How does a protein grip a surface made largely of β-strands, where acidic and small polar side chains are mixed in with scattered hydrophobic ones? That is the problem posed by this site on a DUF2071 domain-containing protein from Candidatus Poseidoniales. The binder is a nanobody, and its three binding loops are called CDR1, CDR2 and CDR3.

Target sequence: MSRFKIEQWSEICPFFISFFSTIKGEVVQDENQISFSSHPDSVDTSIQLFRDGTFGATMPLHGIESKVAEVHFQTELHCITFTGEKIQYTYRIPPQLIPHGGI

Starting nanobody: QVQLQESGGGLVQAGGSLRLSCAASGRTFSTRLMGWFRQAPGKEREFVAAIRWSDGSTYDADSVKGRFAISRDNAKNTVYLQMNSLKPEDTAVYYCAASRFAFGMPGSRYYIYWGQGTQVTVSS

Folding the sequences together gives this model.
């Protein structure tokens, strides 16, 4: 299962950790949020997801903050799609952060 | 980890000025925002101002707009809060905070690193 409603928080967090486990950067988890940030010597990106569905992401050329109801991990595509009432946003991992094929 | 150390607090008369400093140390390369919050006794912690490291963009709370100015010195990993035209209602403990994210400016939940705070007291 790779598609979750935000209420499935206890299932989202382990999947988030696993999804980013091979990606260059750091994952931080607290009781109410989980996040990923790249290291600054590489392409600058970050994403944070809150238990209430609030999320934000930063890429070199854009940033977004919104509220979502669903999270879809597409591990084979190296992306996560967030879907809310008036938004659909796909966070794509920059190739530079992917160690096995990111050259 | 990032450690934050505030300085420059104190007692000042209404209408006066004060400059707060926040020195960052440790893994400072992981911070994308630095800012100031304040908390008066019995009140919730309130956003004051923030600065984005990448482009120097600044954001001010309406309550301090035109009176306070946030700035940075990248070489010293230090952020400043210049406070002018101080009022008794500015009396609070001022906290430096830092975030790994370049978003969520006024929301304290986005800031994961916090200083110990410095007292600012404005007398009438």
């Amino acid at each position: 299962m790779s598609r979750f409603k935000i209420e499935q928080w206890s299932e989202i967090c382990p999947f988030f950790i696993s999804f980013f486990s091979t990606i260059k950067g750091e994952v931080v988890q607290d009781e109410n949020q989980i996040s990923f940030s790249s290291h600054p010597d590489s392409v600058d990106t970050s994403i944070q997801l809150f238990r209430d569905g609030t999320f934000g992401a930063t890429m070199p050329l854009h940033g977004i903050e919104s509220k979502v109801a669903e999270v879809h991990f597409q591990t084979e595509l190296h992306c996560i799609t967030f879907t809310g009432e008036k938004i659909q946003y796909t966070y794509r991992i920059p190739p530079q952060l992917i160690p096995h094929g990111g050259i | 980890q990032v450690q934050l150390q505030e300085s420059g607090g104190g007692l000042v008369q209404a209408g006066g000025s004060l400059r707060l400093s926040c020195a960052a140390s440790g893994r400072t390369f992981s911070t994308r925002l630095m800012g100031w919050f304040r908390q008066a006794p019995g009140k919730e912690r309130e956003f004051v101002a923030a600065i984005r490291w990448s482009d120097g963009s600044t954001y001010d709370a309406d309550s301090v707009k035109g009176r306070f100015a946030i700035s940075r010195d990248n070489a010293k990993n230090t952020v400043y809060l210049q406070m002018n035209s101080l009022k008794p209602e500015d009396t609070a403990v001022y906290y430096c905070a830092a975030s790994r994210f370049a978003f969520g400016m006024p929301g304290s939940r986005y800031y994961i690193y916090w200083g110990q705070g410095t007292q600012v007291t404005v007398s009438s």

Every structure and binding effect here is computed, with nothing measured. Residues are numbered sequentially along each chain, without an antibody numbering scheme. Each variant is compared with the parent, the best design up to that point. Substitutions are always in the nanobody, and the residues they contact belong to the target.

What does S30T+F103L do? Ser30 in CDR1 has no lasting contact, while Phe103 in CDR3 lies against target Gln48, Gly56, Ala57 and Glu65.

Prediction: The variant binds more weakly in the model and is dropped. It cannot be placed reliably on the target, so no contacts explain the loss.

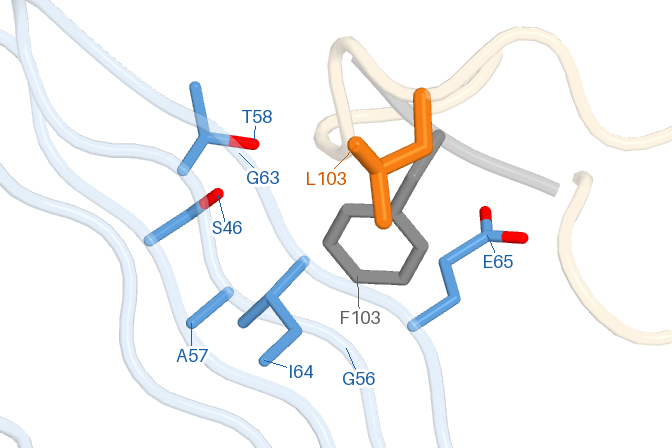
F103L overlaid on the parent's pose near target Gly56, Ala57 and Glu65, with the old side chain gray, the new one orange and target residues blue. In every panel, a dashed line is a polar contact in that particular model; the text follows the consensus of the predictions, so the two can differ.

How does R27Y+F103Y fare? Arg27 forms a salt bridge with target Glu26, and Phe103 covers the patch around Gly56.

Prediction: Computed binding goes down, and the parent stays. The pose is uncertain, though losing the charge that pairs with Glu26 is one possible cause.

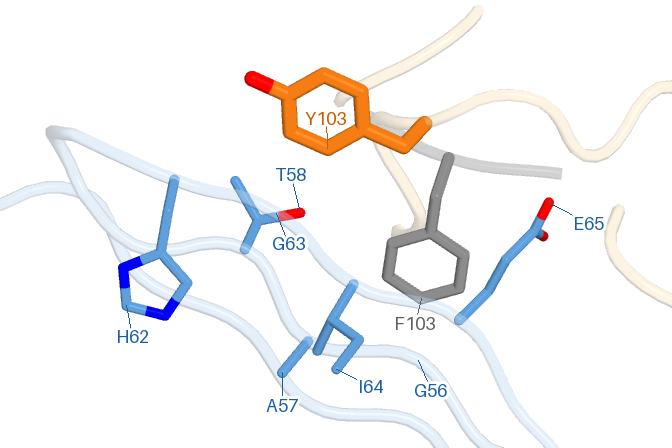
F103Y near target Gly56, Ala57 and Glu65.

What about R32P+F103W+R109P+I112F? Arg32 pairs with target Asp44, and Arg109 pairs with Asp52 while touching Phe50 and Thr54. Phe103 lies by Gly56, and Ile112 has no regular partner.

Prediction: Predicted affinity decreases, so none is kept. No dependable pose emerges. The prolines remove two salt-bridging side chains and restrict the backbone, either of which could hurt.

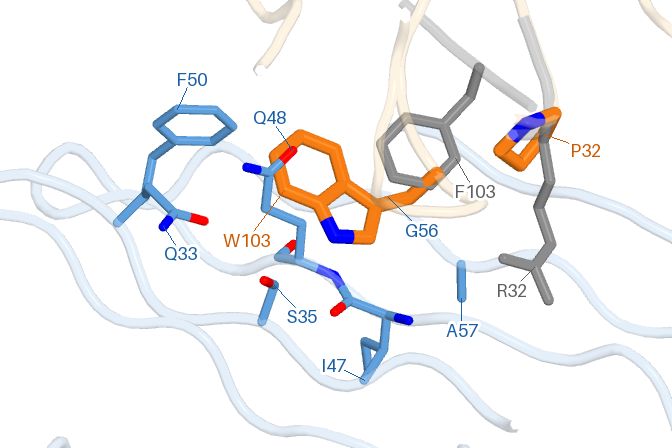
F103W and R32P overlaid on the parent's pose, with target Gln48, Phe50 and Gly56.

What follows from R32N+R100I+G104K+R109I? The three arginines pair with target Asp44, Glu26 and Asp52, respectively. Arg100 also touches Val28 and hydrogen-bonds to Ser37, and the Gly104 backbone bonds to Glu65.

Prediction: This set is predicted to weaken binding and is discarded. Its placement is unresolved, but one new lysine probably cannot replace three arginines on an acidic surface.

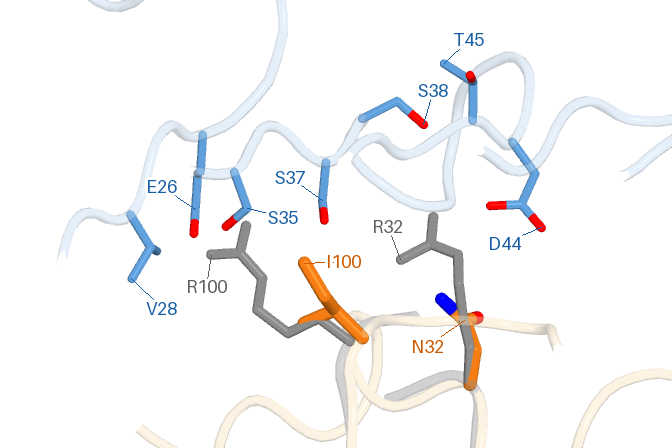
R100I and R32N overlaid on the parent's pose near target Glu26, Ser37 and Asp44.

And R27Y+R100K+F103V+Y110W? Both arginines engage target Glu26, Phe103 lies by Gly56, and Tyr110 rests on Phe50.

Prediction: The variant is inferior by the score, leaving the parent in place. With four changes and no trustworthy pose, the cause cannot be assigned.

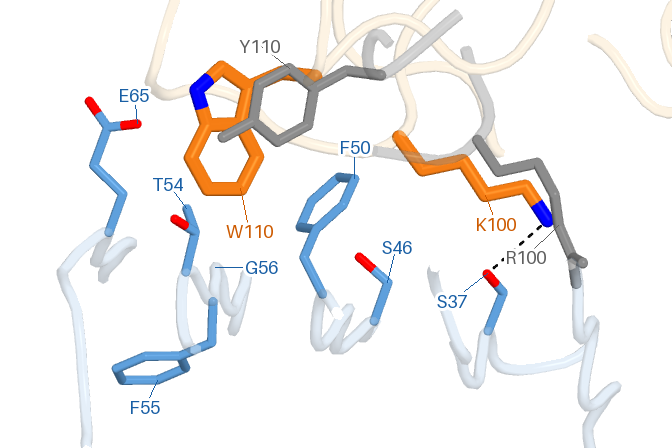
R100K and Y110W with target Ser37, Ser46 and Phe50.

What happens with F101I+Y110W? Phe101 touches target Ser35, Ser46 and Gln48, and Tyr110 touches only Phe50.

Prediction: Computed binding goes up sharply, and this becomes the parent. Ile101 sits against Ser46, Ile47 and Gly56, while Trp110 spreads across Phe50, Thr54, Phe55, Gly56 and Glu65. Nanobody Ala102 gains a backbone hydrogen bond to target Thr58, although Gly104 loses its bond to Glu65. A compact branched side chain and a broader ring plausibly fit the strands more closely, but their contributions cannot be separated.

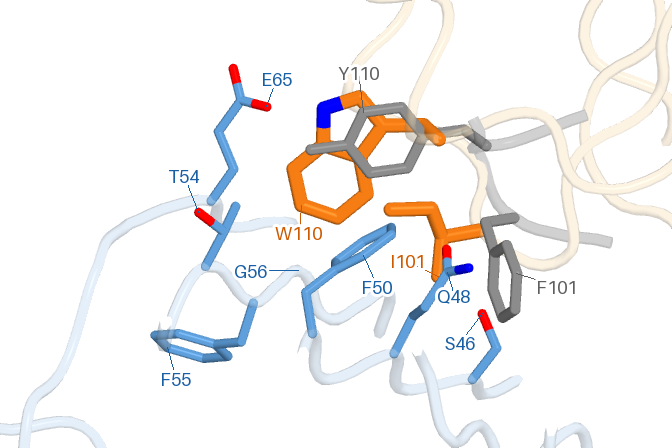
F101I and Y110W near target Ser46, Phe50 and Gly56.

How does S54M+A102M+W110L+I112F compare? Nanobody Ser54 in CDR2 grazes target Asp44, Ala102 bonds to Thr58, Trp110 covers the Phe50 patch, and Ile112 touches Gln33.

Prediction: Predicted affinity decreases steeply, and the parent is retained. The pose is unreliable. Leucine's smaller surface at 110 is a suspect, though any of the four could contribute.

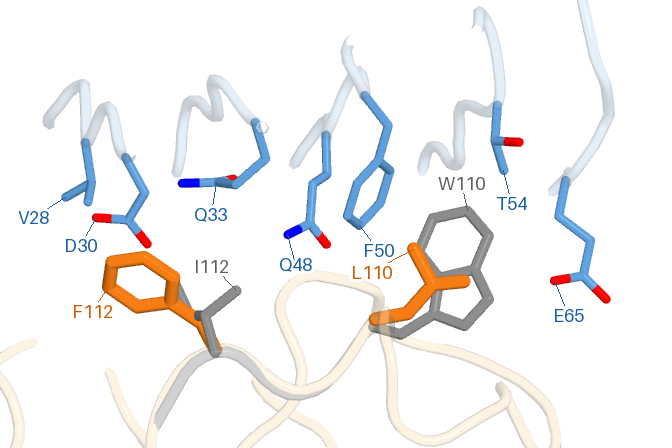
W110L and I112F overlaid on the parent's pose near target Gln33, Phe50 and Thr54.

What does R27H+R100E+I101T+I112L bring? Arg27 pairs with target Glu26. Arg100 touches Val28 and hydrogen-bonds to Glu26, Ser35, Ser37 and Ser46. Ile101 meets Ser46, Ile47 and Gly56, and Ile112 meets Gln33.

Prediction: The variant is predicted to bind much more weakly and is set aside. His27 hardly reaches Glu26, Glu100 keeps only the bonds to Ser35 and Ser37, and Thr101 makes glancing contacts. Leu112 still meets Gln33. Trading positive charge for negative near Glu26 probably compounds the looser packing.

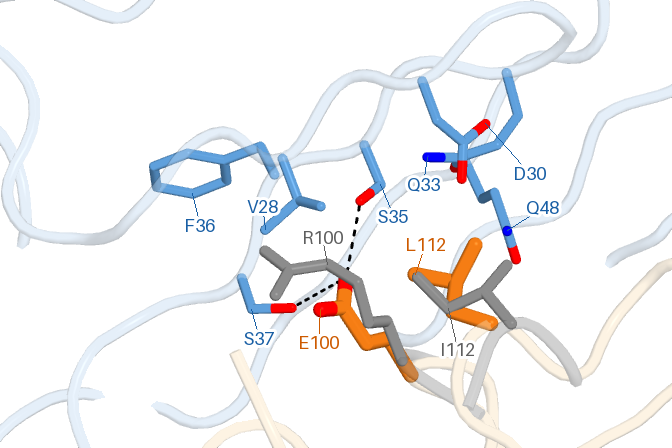
R100E and I112L near target Gln33, Ser35 and Ser37.

What does R100S do alone? Arg100 links target Glu26, Val28, Ser35, Ser37 and Ser46.

Prediction: Computed binding goes down, so arginine stays. Ser100 retains only the backbone bond to Ser46. Arginine's reach and its several hydrogen-bond donors appear to be what ties these strands to the loop.

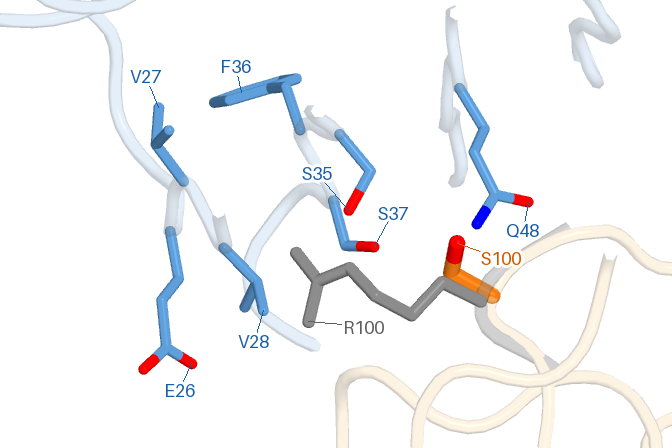
R100S near target Glu26, Val28 and Ser37.

And F103L alone? In the current parent, Phe103 lies against target Thr58, His62 and Gly63.

Prediction: Predicted affinity increases, and Leu103 is carried forward. It settles on Gly56, Ala57, Thr58 and Glu65, and neighbouring Ile101 adds Gln48 and Ala57, although Ala102 lets go of Thr58. The smaller side chain may let the loop seat more closely. The same substitution appears in the first variant, but with S30T and a different CDR3, so context evidently matters.

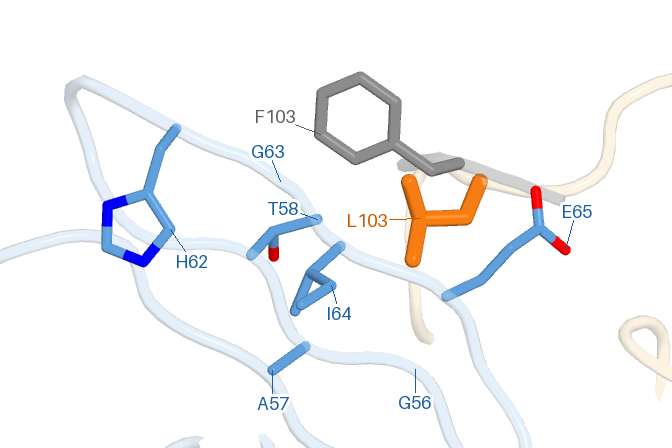
F103L near target Gly56, Thr58 and Glu65.

What is the effect of S30T? Ser30 only brushes target Ser37.

Prediction: Computed binding is essentially unchanged, and the parent stands. Thr30 contacts Glu26 and Ser37, but the added contact brings no clear benefit.

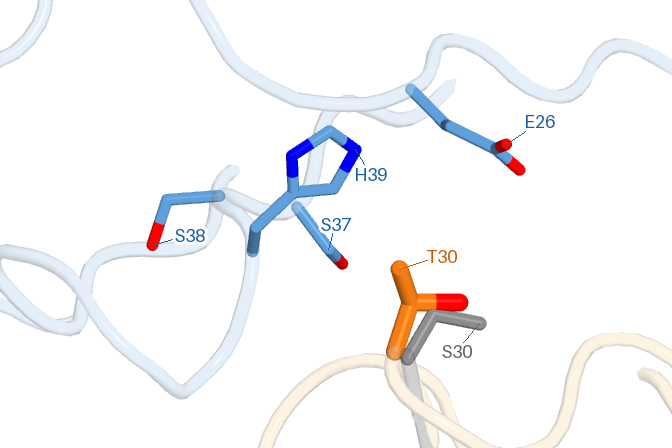
S30T near target Glu26 and Ser37.

What comes of F29L+S30T+T31I+A102P? Phe29 touches target Glu26, His39 and Pro40. Ser30 brushes Ser37, Thr31 has no persistent contact, and Ala102 grazes Thr58.

Prediction: The combination is predicted to strengthen binding, and all four enter the parent. Leu29 keeps only Pro40, Thr30 meets Glu26 and Ser37, Ile31 stays clear, and Pro102 rests on Thr58. Proline may also steady CDR3, but the gain belongs to the group.

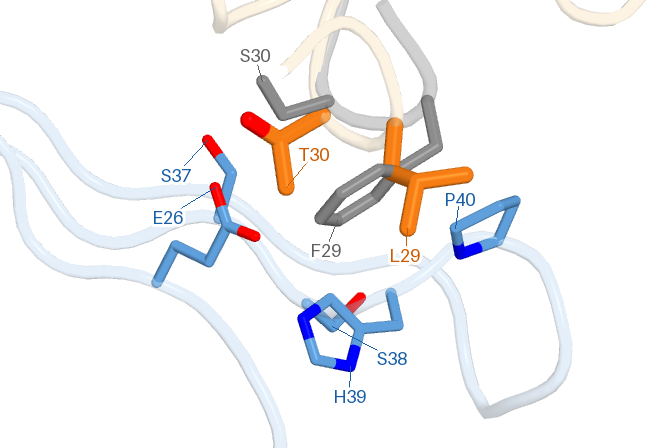
F29L and S30T near target Glu26, Ser37 and Pro40.

How does I101F fare? Ile101 now touches target Ser46, Ile47 and Gln48, along with Gly56, Ala57 and Thr58.

Prediction: The variant is inferior by the score, and isoleucine remains. Phe101 leaves the Ser46 strand and reaches toward Glu65, while nanobody Leu103 loses Gly56 and Glu65. The ring seems too bulky to sit across both strands without displacing its neighbour.

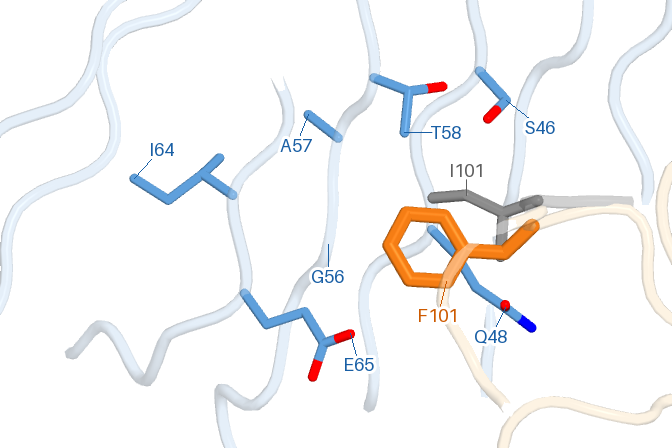
I101F near target Ser46, Gly56 and Glu65.

What about R100H+I101L? Arg100 holds its network from target Glu26 to Ser46, and Ile101 spans the Ser46 and Gly56 strands.

Prediction: Computed binding falls a long way, and both are rejected. His100 keeps only the backbone bond to Ser46, and Leu101 loses Ala57 and Thr58. The missing arginine probably accounts for part of the drop, as with R100S, and leucine's different branching may add to it.

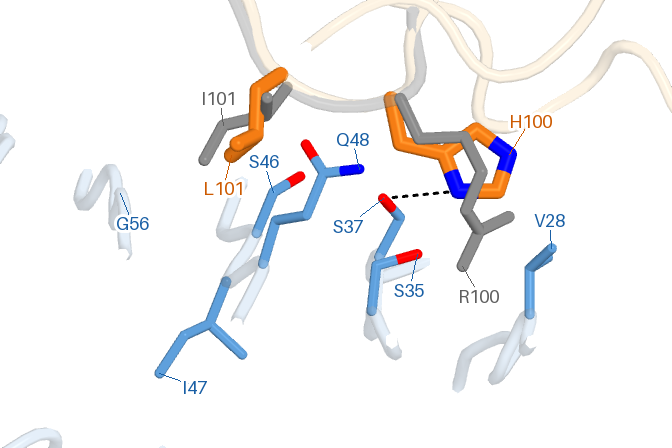
I101L and R100H near target Ser37, Ser46 and Gly56.

What does G107N do? Gly107 in CDR3 has no regular contact with the target.

Prediction: Predicted affinity stays about level, so the parent is kept. Asn107 finds no partner either, and nanobody Ile112 loses a contact with target Val28.

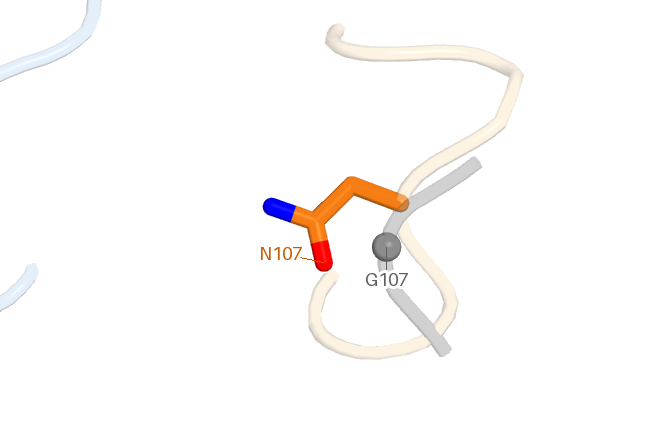
G107N, with no target residue close enough to draw.

And P106A+G107N? Neither Pro106 nor Gly107 stays in contact with the target.

Prediction: This variant is predicted to bind more tightly and becomes the parent. Neither new residue engages the target, and Ile112 again loses Val28, so contacts do not explain the gain. Since G107N alone is neutral, P106A is implicated, alone or with Asn107, perhaps through loop shape.

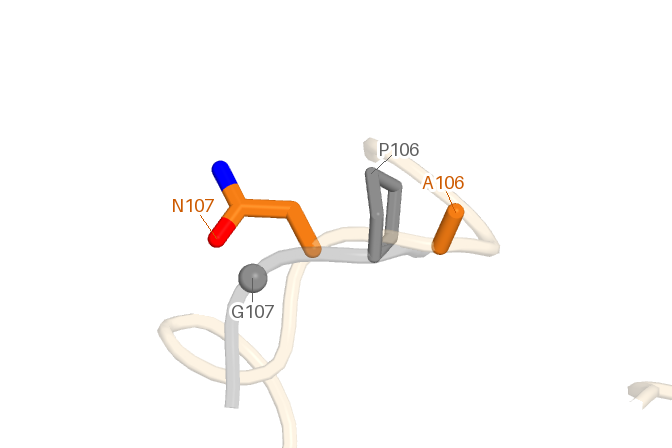
P106A and G107N, with no target residue near enough to show.

The best design overall carries F29L+S30T+T31I+F101I+A102P+F103L+P106A+G107N+Y110W. It is predicted to bind far more tightly than the starting nanobody, and its interface is modelled with confidence.

Final nanobody: QVQLQESGGGLVQAGGSLRLSCAASGRTLTIRLMGWFRQAPGKEREFVAAIRWSDGSTYDADSVKGRFAISRDNAKNTVYLQMNSLKPEDTAVYYCAASRIPLGMANSRWYIYWGQGTQVTVSS

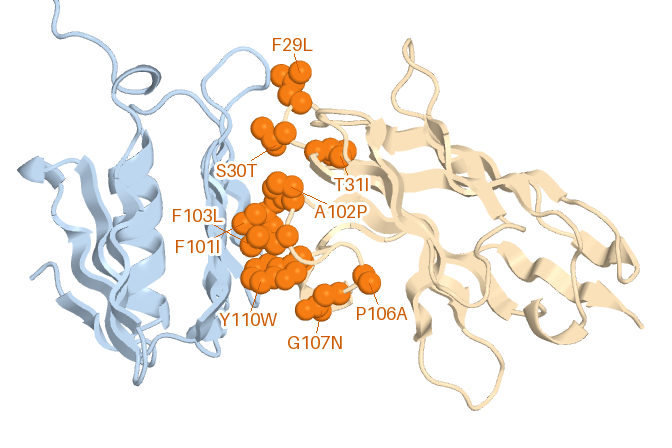
The final complex, with the target pale blue, the nanobody pale orange and the side chains that differ from the start as orange spheres.

For this target, the predictions favor a hydrophobic CDR3 flanked by arginines. Nanobody Arg100 supplies a long hydrogen-bonding side chain across target Glu26, Ser35 and Ser37, and every variant that replaces it is predicted to bind more weakly. Arg27, Arg32 and Arg109 pair with target Glu26, Asp44 and Asp52, although none is tested alone.

Between these charges, the predictions favor branched isoleucine at 101 across the Ser46 and Gly56 strands, and leucine beside it at 103. A broad tryptophan at 110 over target Phe50 and a proline at 102 against Thr58 also feature, each supported only in combination. The predictions argue against a short or acidic residue at 100, phenylalanine at 101, and stripping several arginines from a surface this acidic.